# Mutations at an antibody interface with a DUF960 protein

The site on this DUF960 domain-containing protein from Mycoplasmatota posed a mixed chemical problem. It combined an exposed strand, whose backbone offered hydrogen bonds, with helices bearing both hydrophobic and charged side chains. An antibody Fv had to cover the nonpolar surface without leaving buried polar groups unpaired.

Target sequence: MMKHKCTFSRSTRYLTRGISETVPLEIQIFMWSEIDKVVVAEQVDYLQVFEFKVKENHIEIEHRQEDPAYKKVHKVKKLNDYISLDQIKVFVIDDIDHSTMLLSSEY

Starting Fv: VH: EVQLVESGGGVVQPGRSLRLSCAASGFTFSKRGMHWVRQAPGRGLEWVAVISKDGSEKHYVDSVKGRFTISRDNSKNTLYLQMNSLRAEDTAVYFCASQLQYNPYYLYYWGQGTLVTVSS VL: DIQMTQSPSSLSASVGDRVTITCRASQSVEYLLNWYQQKPGKAPNLLIFAIFLHLSGVPSRFSGSGSGTEFTLTISSLQPEDFAAYYCLQSLGYPWTFGQGTRLEIK

The two are predicted to dock like this:
Amino acid sequence: MMKHKCTFSRSTRYLTRGISETVPLEIQIFMWSEIDKVVVAEQVDYLQVFEFKVKENHIEIEHRQEDPAYKKVHKVKKLNDYISLDQIKVFVIDDIDHSTMLLSSEY
Amino acid sequence: EVQLVESGGGVVQPGRSLRLSCAASGFTFSKRGMHWVRQAPGRGLEWVAVISKDGSEKHYVDSVKGRFTISRDNSKNTLYLQMNSLRAEDTAVYFCASQLQYNPYYLYYWGQGTLVTVSS
Amino acid sequence: DIQMTQSPSSLSASVGDRVTITCRASQSVEYLLNWYQQKPGKAPNLLIFAIFLHLSGVPSRFSGSGSGTEFTLTISSLQPEDFAAYYCLQSLGYPWTFGQGTRLEIK
Repeated sequence: MMKHKCTFSRSTRYLTRGISETVPLEIQIFMWSEIDKVVVAEQVDYLQVFEFKVKENHIEIEHRQEDPAYKKVHKVKKLNDYISLDQIKVFVIDDIDHSTMLLSSEY
Repeated sequence: EVQLVESGGGVVQPGRSLRLSCAASGFTFSKRGMHWVRQAPGRGLEWVAVISKDGSEKHYVDSVKGRFTISRDNSKNTLYLQMNSLRAEDTAVYFCASQLQYNPYYLYYWGQGTLVTVSS
Repeated sequence: DIQMTQSPSSLSASVGDRVTITCRASQSVEYLLNWYQQKPGKAPNLLIFAIFLHLSGVPSRFSGSGSGTEFTLTISSLQPEDFAAYYCLQSLGYPWTFGQGTRLEIK
């Protein structure tokens, strides 16, 4: 049986209410663009994880997946609205005909 | 359940004033920018005004500047639109709408609208 | 002011048809382009934001695309409940501006 090929198709990307309420739009777009890079490289897991830590002058965004193993940490300029992101974990899950970005607390 | 309920619409003569209210419930009102959008009968949507969550920043469409004032009372969870020097072209259904706390780029919650008719 | 020109102004189509609605901006609106559906006598509902992102509950037959100044909303297979008015909205700059709207009617 062939494994499902994860595409995270741009035409069927969904967000939960929790994401809409908590994550600034530019950060949502950033996360989707980082997934696009992994999809283009054809080394993509169906589960993408983003974890946020707010620091004094910036935020750290860790993007990771389990198989194949991948981790990259980004430093992004901190804005006032980004305080909501501290200690938040975001999942993006490819479910064949669509993908969904959600808070780990919504899983 | 989030609700936005407009009131204060009615029929008035040109040159008169009306004050619209929008009562909010089901979310933290004081953390959200609020907007008024209007729709003339049989016509499209027109953005009218916005007020920031703390009331410090306000913007208006040019056609209402100097005549309309948007305001809010966060202790009462209420948005207002004071409409002075009303004109026939102000005739519309007026909707209040809310941004999200951390996403101020679209109108997520909407009221049902209240009709303002300006005619002699 | 950023002007949004929406076309067509009205459209007749049958259940099952594919339809496309276009908005053009007088200057770049970046990714701050949103699509609303409005049924008669009701408030608008947000369908698509940031050009192509879906809220939970929006049918997958709706898709958005475009960039900068030209944007499209596509309904891949019309359903009876899709006959409504559709508006694009730019939210890059004040005053925010809607397109003129597209009334989609049953043929």

All structures were predicted, and effects on binding were judged from those models rather than measured. Residues were numbered sequentially along each chain. Each variant was built from, and compared with, the current lead, initially the starting Fv.

## Heavy-chain Y106M and Y109L, light-chain S56G

Heavy-chain Tyr106 grazed target Ser20, heavy-chain Tyr109 hydrogen-bonded to target Arg17 and Glu21, and light-chain Ser56 bonded to the backbone of target Leu15. Given Y106M, Y109L and S56G, the variant was expected to surpass the starting Fv in binding, and it became the current lead.

Neither new heavy-chain residue held a steady contact, while Gly56 kept the backbone pairing. Heavy-chain Arg32 lost its salt bridge to target Glu21, but heavy-chain Tyr102 gained packing there and a backbone bond to target Leu25. This resettling of CDR-H3 may have outweighed the lost polar contacts.

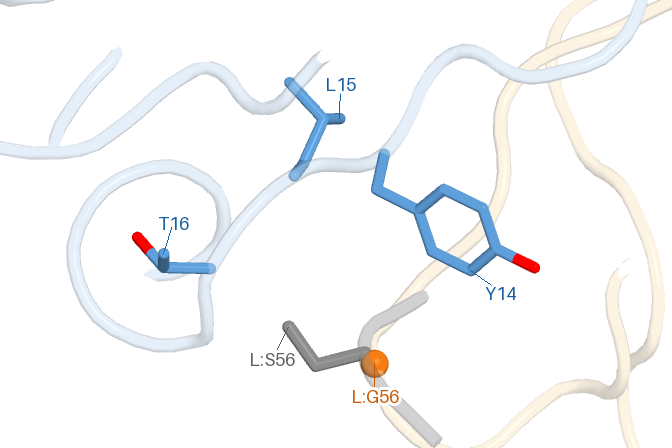
Light-chain S56G beside target Tyr14, Leu15 and Thr16, with the old side chain gray, the new one orange and the target blue. Dashes in these pictures mark polar contacts in a single prediction; the text follows the consensus of the predictions, so the two can differ.

## Light-chain H54K

His54, in CDR-L2, paired with the backbone of target Arg13 and Leu15 and packed against target Tyr14. H54K was expected to improve binding and was carried forward.

Lys54 preserved the pairing and packing, and its side chain bonded to the backbone of target Ser11 instead of Arg13. The longer, flexible donor perhaps suited the strand edge better.

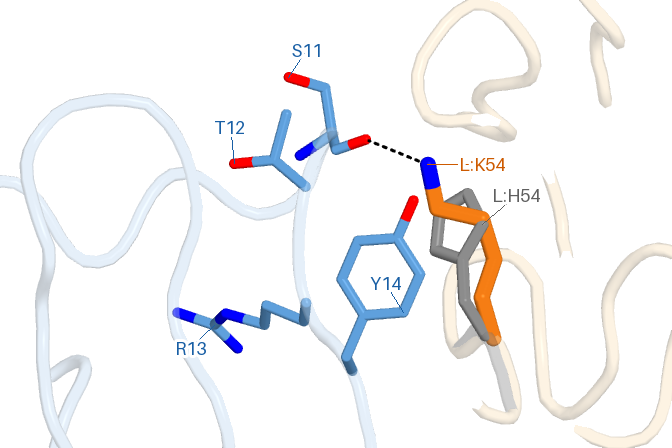
Light-chain H54K with target Ser11 to Tyr14.

## Heavy-chain K53S, Q99Y and L100P

Lys53 brushed target Asp81, Gln99 had no steady contact, and Leu100 skimmed target Ser20. Were the binder to take on K53S, Q99Y and L100P, the predicted result would be a large loss of binding, so the lead was retained.

Only Pro100 engaged the target, at Ser20 and Glu21. Heavy-chain Tyr102 lost its backbone bond to target Leu25, suggesting a distorted CDR-H3.

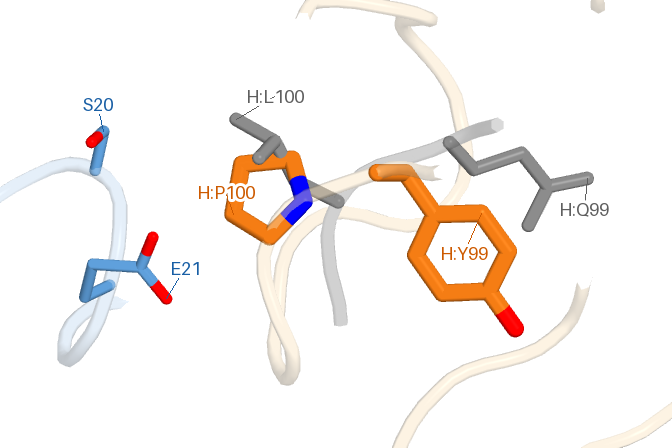
Heavy-chain L100P and Q99Y near target Ser20 and Glu21.

## Heavy-chain L100I, light-chain L53I and L55K

Heavy-chain Leu100 lay lightly against target Ser20. Light-chain Leu53 packed among target Arg13, Leu15 and Trp32, while light-chain Leu55 grazed target Tyr14, Leu15 and Ser20. Given L100I, L53I and L55K, the variant was expected to fall far short of the current lead and was discarded.

No reliable complex emerged, so contacts could not explain the result.

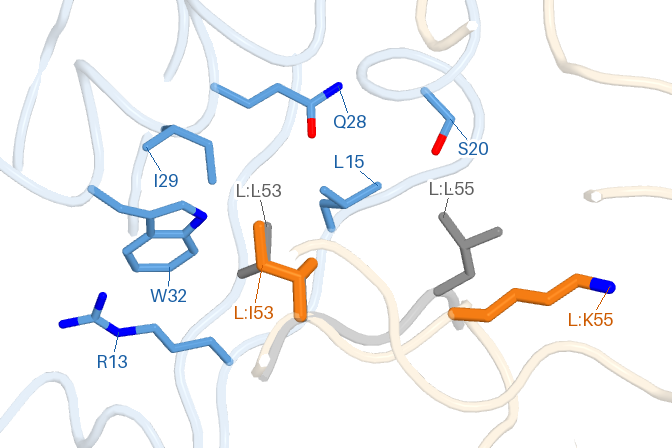
Light-chain L53I and L55K near target Arg13, Leu15, Ser20 and Trp32.

## Heavy-chain L100P

Here Leu100, with its marginal contact to target Ser20, was changed alone. L100P was expected to weaken binding greatly and was not kept.

Pro100 only brushed target Ser20 and Glu21, and heavy-chain Tyr102 again lost its backbone bond to target Leu25. Proline restricts the backbone and lacks an amide hydrogen, so it probably disturbed the loop. It could by itself account for the earlier loss alongside K53S and Q99Y.

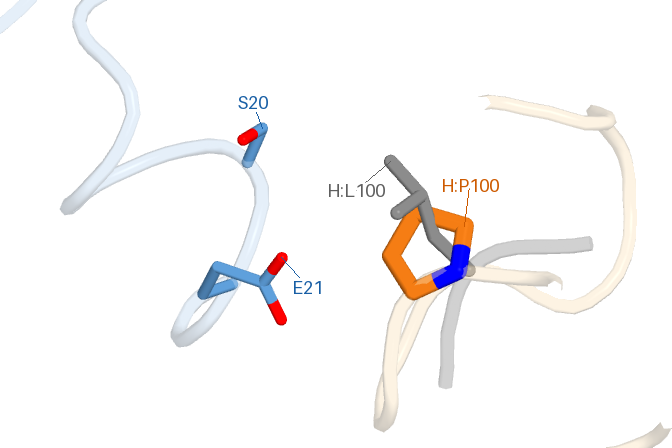
Heavy-chain L100P beside target Ser20 and Glu21.

## Heavy-chain K53Y, light-chain Y31R and F49Y

Heavy-chain Lys53 made glancing contact with target Asp81. Light-chain Tyr31 covered target Leu25 and Ile29, and light-chain Phe49 covered target Leu15 and Leu25. Were the binder to adopt K53Y, Y31R and F49Y, a large loss of binding would be expected; the lead stood.

Tyr53 found no steady partner, Tyr49 added a hydrogen bond to target Gln28, and Arg31 retained only target Ile29. Heavy-chain Tyr102 also lost its backbone bond. Exchanging a ring for a charge beside hydrophobic residues was one plausible cause.

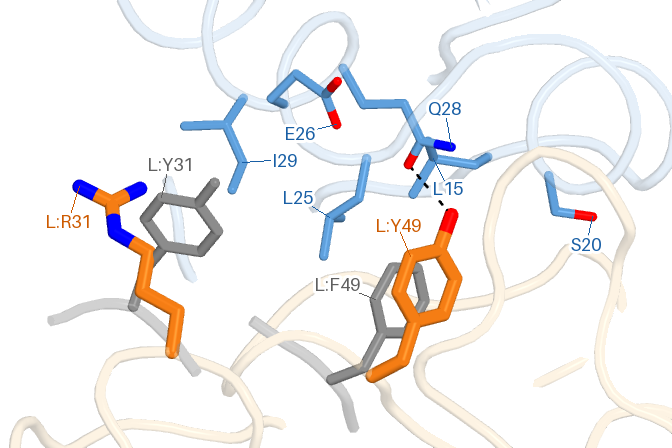
Light-chain F49Y and Y31R around target Leu15, Leu25, Gln28 and Ile29.

## Heavy-chain Y102F, light-chain F52Q and G56S

Heavy-chain Tyr102 lay across target Glu21 to Pro24 and Asp81. Light-chain Phe52 packed against target Arg10 and Arg13, and light-chain Gly56 paired with target Leu15. Given Y102F, F52Q and G56S, the variant was expected to surpass the current lead, which it replaced.

Phe102 kept most of the packing and the backbone bond to target Leu25, implying that the hydroxyl was dispensable. Gln52 retained target Arg10, and the restored Ser56 regained its side-chain bond to the Leu15 backbone, although light-chain Lys54 released target Ser11. The gain could not be assigned to one mutation.

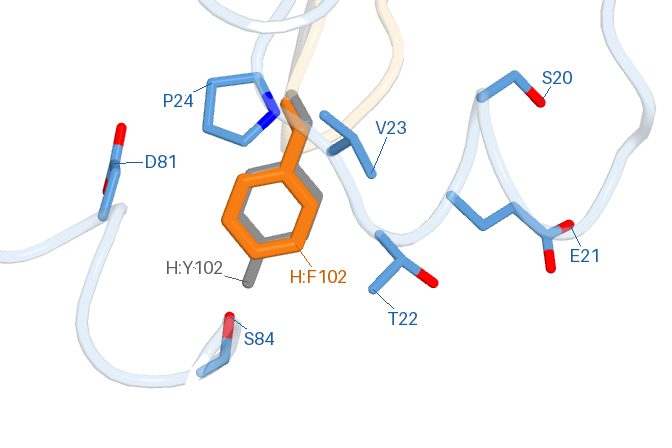
Heavy-chain Y102F against target Glu21 to Pro24 and Asp81.

## Light-chain Y31I, Q52V and L55V

Tyr31 rested on target Leu25 and Ile29, Gln52 met target Arg10, and Leu55 skirted target Tyr14 to Thr16 and Ser20. Together, Y31I, Q52V and L55V were expected to weaken binding sharply and were set aside.

Ile31 no longer reached target Leu25, both valines made only faint contacts, and light-chain Ser56 lost its side-chain bond. The shorter, β-branched residues probably left the interface underpacked.

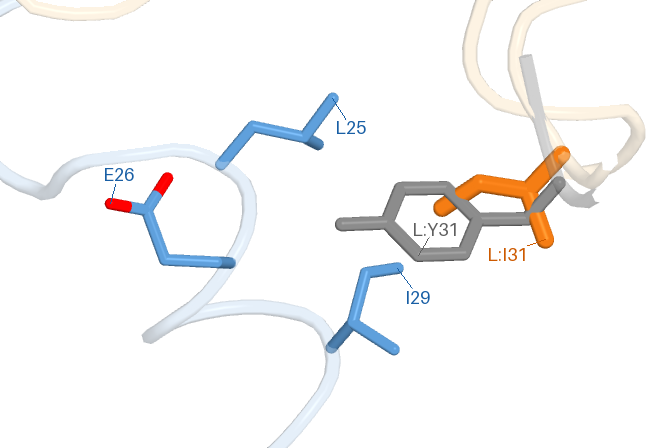
Light-chain Y31I near target Leu25, Glu26 and Ile29.

## Light-chain F49M, K54L and S56N

Phe49 bridged target Leu15 and Leu25, while Lys54 and Ser56 paired with the target strand. Were the binder to take on F49M, K54L and S56N, the predicted result would be a loss of binding, so none was adopted.

Backbone pairing survived, but Asn56 lacked serine's additional bond and Met49 lost target Leu25. Heavy-chain Phe102 also lost its backbone bond to Leu25, so looser enclosure of that residue may have contributed.

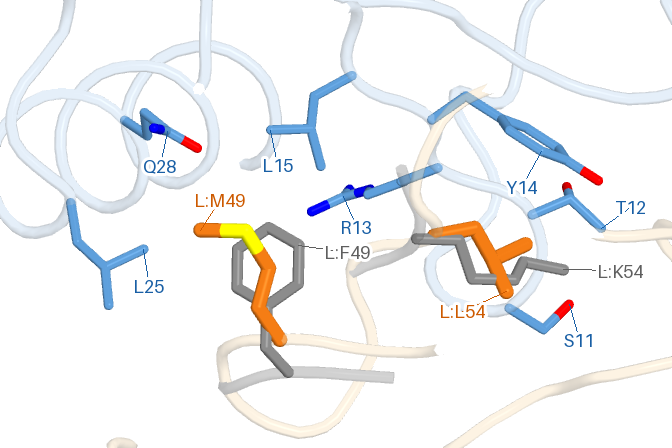
Light-chain K54L and F49M with target Arg13 to Leu15 and Leu25.

## Light-chain Y31F, L53Q and S56V

Tyr31 covered target Leu25 and Ile29, Leu53 sat among target Arg13, Leu15 and Trp32, and Ser56 bonded to target Leu15. Given Y31F, L53Q and S56V, the variant was expected to fall well short of the current lead and was dropped.

Phe31 preserved the packing, and Val56 traded the hydroxyl's bond for contact with target Thr16. Gln53 hydrogen-bonded to Trp32 but surrendered leucine's packing, probably a poor exchange in a largely nonpolar niche.

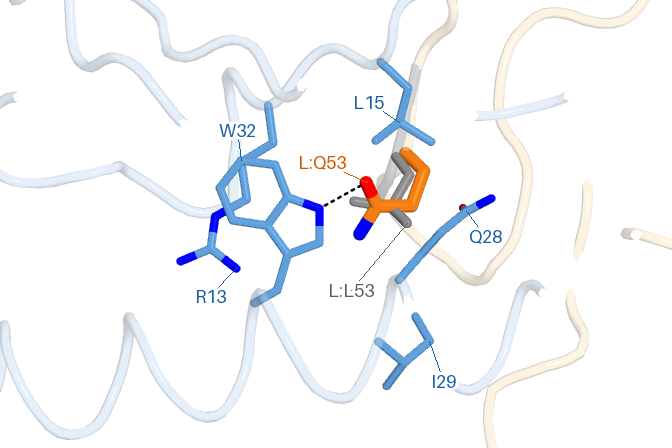
Light-chain L53Q among target Arg13, Leu15 and Trp32.

## Heavy-chain L100T and Y105A, light-chain S56D

Heavy-chain Leu100 grazed target Ser20, heavy-chain Tyr105 packed against target Leu25, and light-chain Ser56 bonded to target Leu15. The combination of L100T, Y105A and S56D was expected to weaken binding greatly, leaving the lead unchanged.

Thr100 gained a bond to the Ser20 backbone, but Ala105 scarcely reached Leu25, and Asp56, unable to donate a side-chain hydrogen bond, kept only the backbone pairing. These losses probably outweighed the gain.

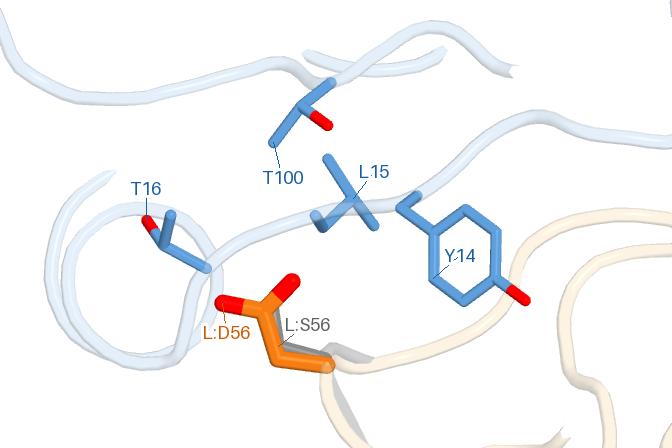
Light-chain S56D beside target Tyr14, Leu15 and Thr16.

## Light-chain Q52W, L53I and K54T

These consecutive residues contacted target Arg10, the niche beside target Trp32, and the target strand, respectively. Were the binder to acquire Q52W, L53I and K54T, a severe loss of binding would be predicted; the variant was rejected.

Its placement was too uncertain for contacts to be read. L53I had also appeared in the earlier unresolved complex, which made it a suspect without isolating it.

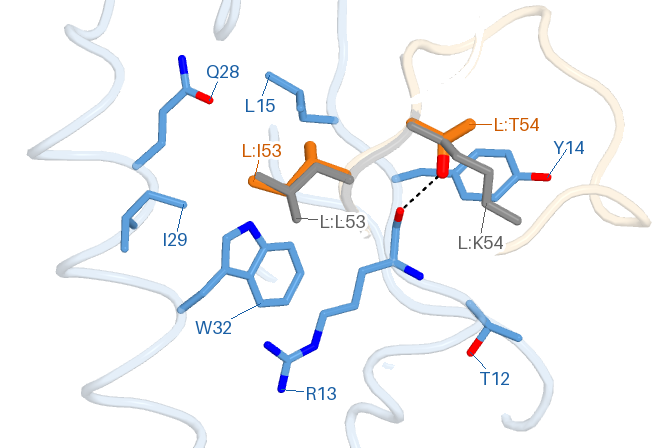
Light-chain L53I and K54T near target Arg13 to Leu15 and Trp32.

## Light-chain Y31L, L53R and L55F

Tyr31 and Leu53 packed against the target's hydrophobic patch, and Leu55 lightly touched its strand. Given Y31L, L53R and L55F, the variant was expected to fall far below the current lead and was not pursued.

No dependable binding mode was obtained. An arginine at position 53 might have been repelled by target Arg13, but this remained conjecture.

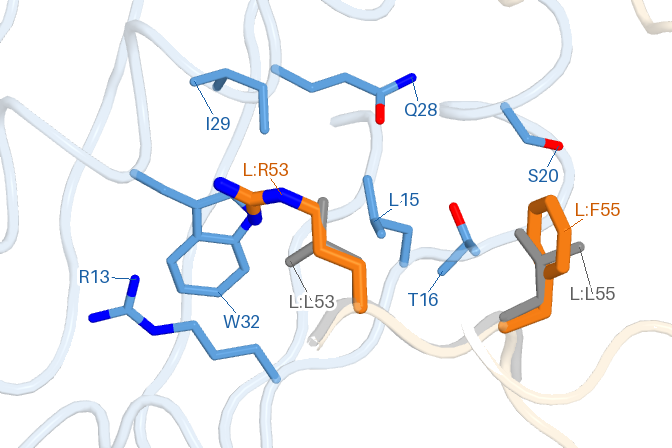
Light-chain L53R and L55F, laid onto the earlier design's pose, near target Arg13, Leu15 and Trp32.

## Light-chain A50M

Ala50 made only slight contact with target Leu25 and Ile29. A50M was expected to weaken binding greatly, and alanine was retained.

Met50 packed against both residues, but light-chain Tyr31 and heavy-chain Asn103 lost Leu25, and the backbone bond of heavy-chain Phe102 shifted from Leu25 to target Ser20. The larger side chain apparently crowded out its neighbors.

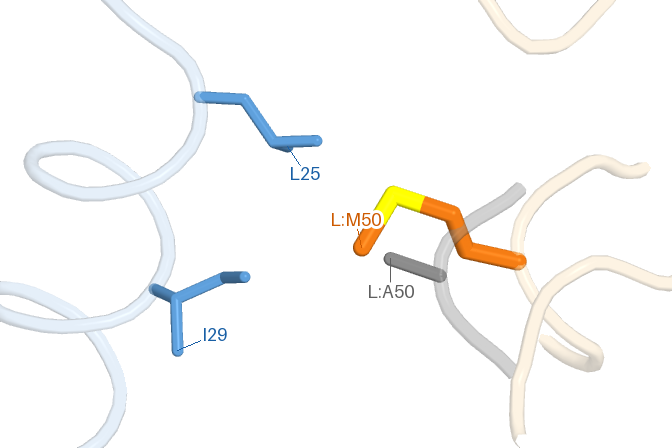
Light-chain A50M against target Leu25 and Ile29.

## Heavy-chain F102K

Phe102 packed against target Glu21, Thr22, Pro24 and Asp81 and bonded to the backbone of target Leu25. Were the binder to take on F102K, essentially no change in binding would be expected, and the lead kept phenylalanine.

Lys102 preserved the backbone bond, packed along Glu21 to Pro24 and formed a salt bridge with Asp81. Its aliphatic stem seemingly substituted for the ring, while desolvation may have offset the ion pair.

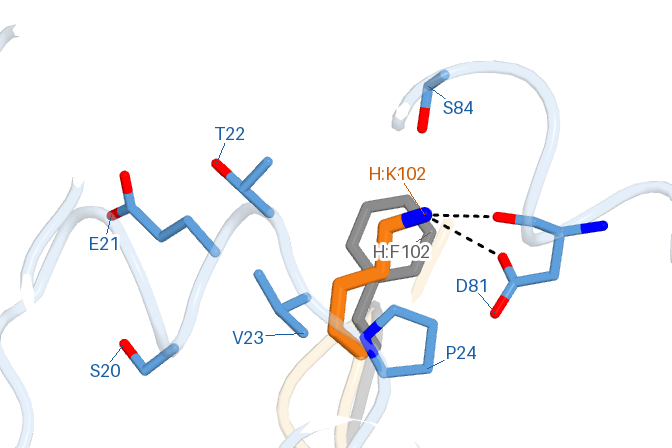
Heavy-chain F102K with target Glu21 to Pro24 and Asp81.

## Heavy-chain L100D, light-chain F49Y and L53Y

Heavy-chain Leu100 brushed target Ser20, light-chain Phe49 spanned target Leu15 and Leu25, and light-chain Leu53 filled the niche beside target Trp32. Given L100D, F49Y and L53Y, the variant was expected to fall short of the current lead and was not adopted.

Asp100 formed a salt bridge with target Arg17, Tyr49 bonded to target Gln28, and Tyr53 extended its packing to target Ile29. However, light-chain Gln52 lost target Arg10 and light-chain Ser56 lost its side-chain bond, so the added bulk may have nudged CDR-L2 aside.

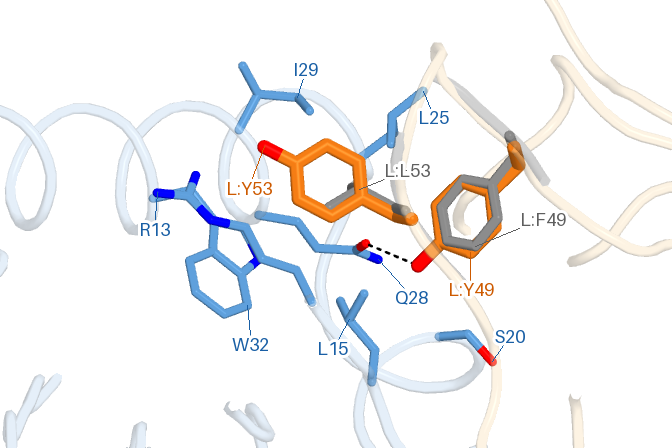
Light-chain L53Y and F49Y among target Leu15, Leu25, Gln28, Ile29 and Trp32.

## The resulting design and the requirements of the site

The best design carried heavy-chain Y102F, Y106M and Y109L with light-chain F52Q and H54K. It had a confidently modelled interface and was predicted to bind far better than the starting Fv.

Final Fv: VH: EVQLVESGGGVVQPGRSLRLSCAASGFTFSKRGMHWVRQAPGRGLEWVAVISKDGSEKHYVDSVKGRFTISRDNSKNTLYLQMNSLRAEDTAVYFCASQLQFNPYMLYLWGQGTLVTVSS VL: DIQMTQSPSSLSASVGDRVTITCRASQSVEYLLNWYQQKPGKAPNLLIFAIQLKLSGVPSRFSGSGSGTEFTLTISSLQPEDFAAYYCLQSLGYPWTFGQGTRLEIK

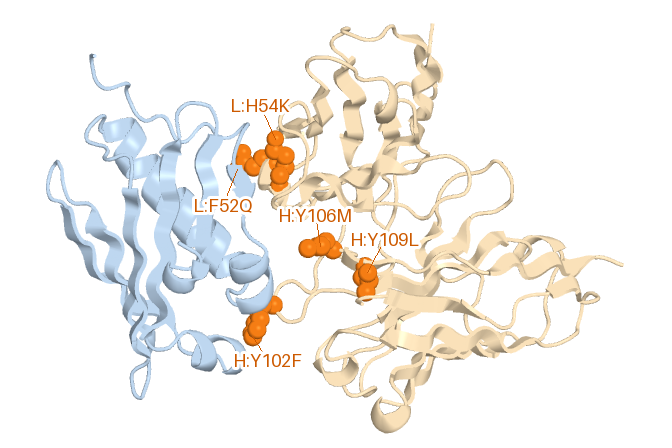
The final complex, with the target pale blue, the binder pale orange and side chains differing from the start as orange spheres.

The predictions favored backbone pairing of light-chain positions 54 and 56 with target Arg13 and Leu15, preferably with lysine at 54 and perhaps serine at 56. They also favored enclosing target Leu25 with aromatic residues at light-chain 31 and 49 and heavy-chain 105, and keeping leucine at light-chain 53 against target Trp32, although these preferences rested on combined mutations. Heavy-chain 102 accepted an aromatic ring or lysine, provided, it seemed, that its backbone still bonded to Leu25.

The clearest changes to avoid were proline at heavy-chain 100 and bulk at light-chain 50. In these models, added salt bridges and hydrogen bonds did not compensate for disturbed packing or lost backbone contacts.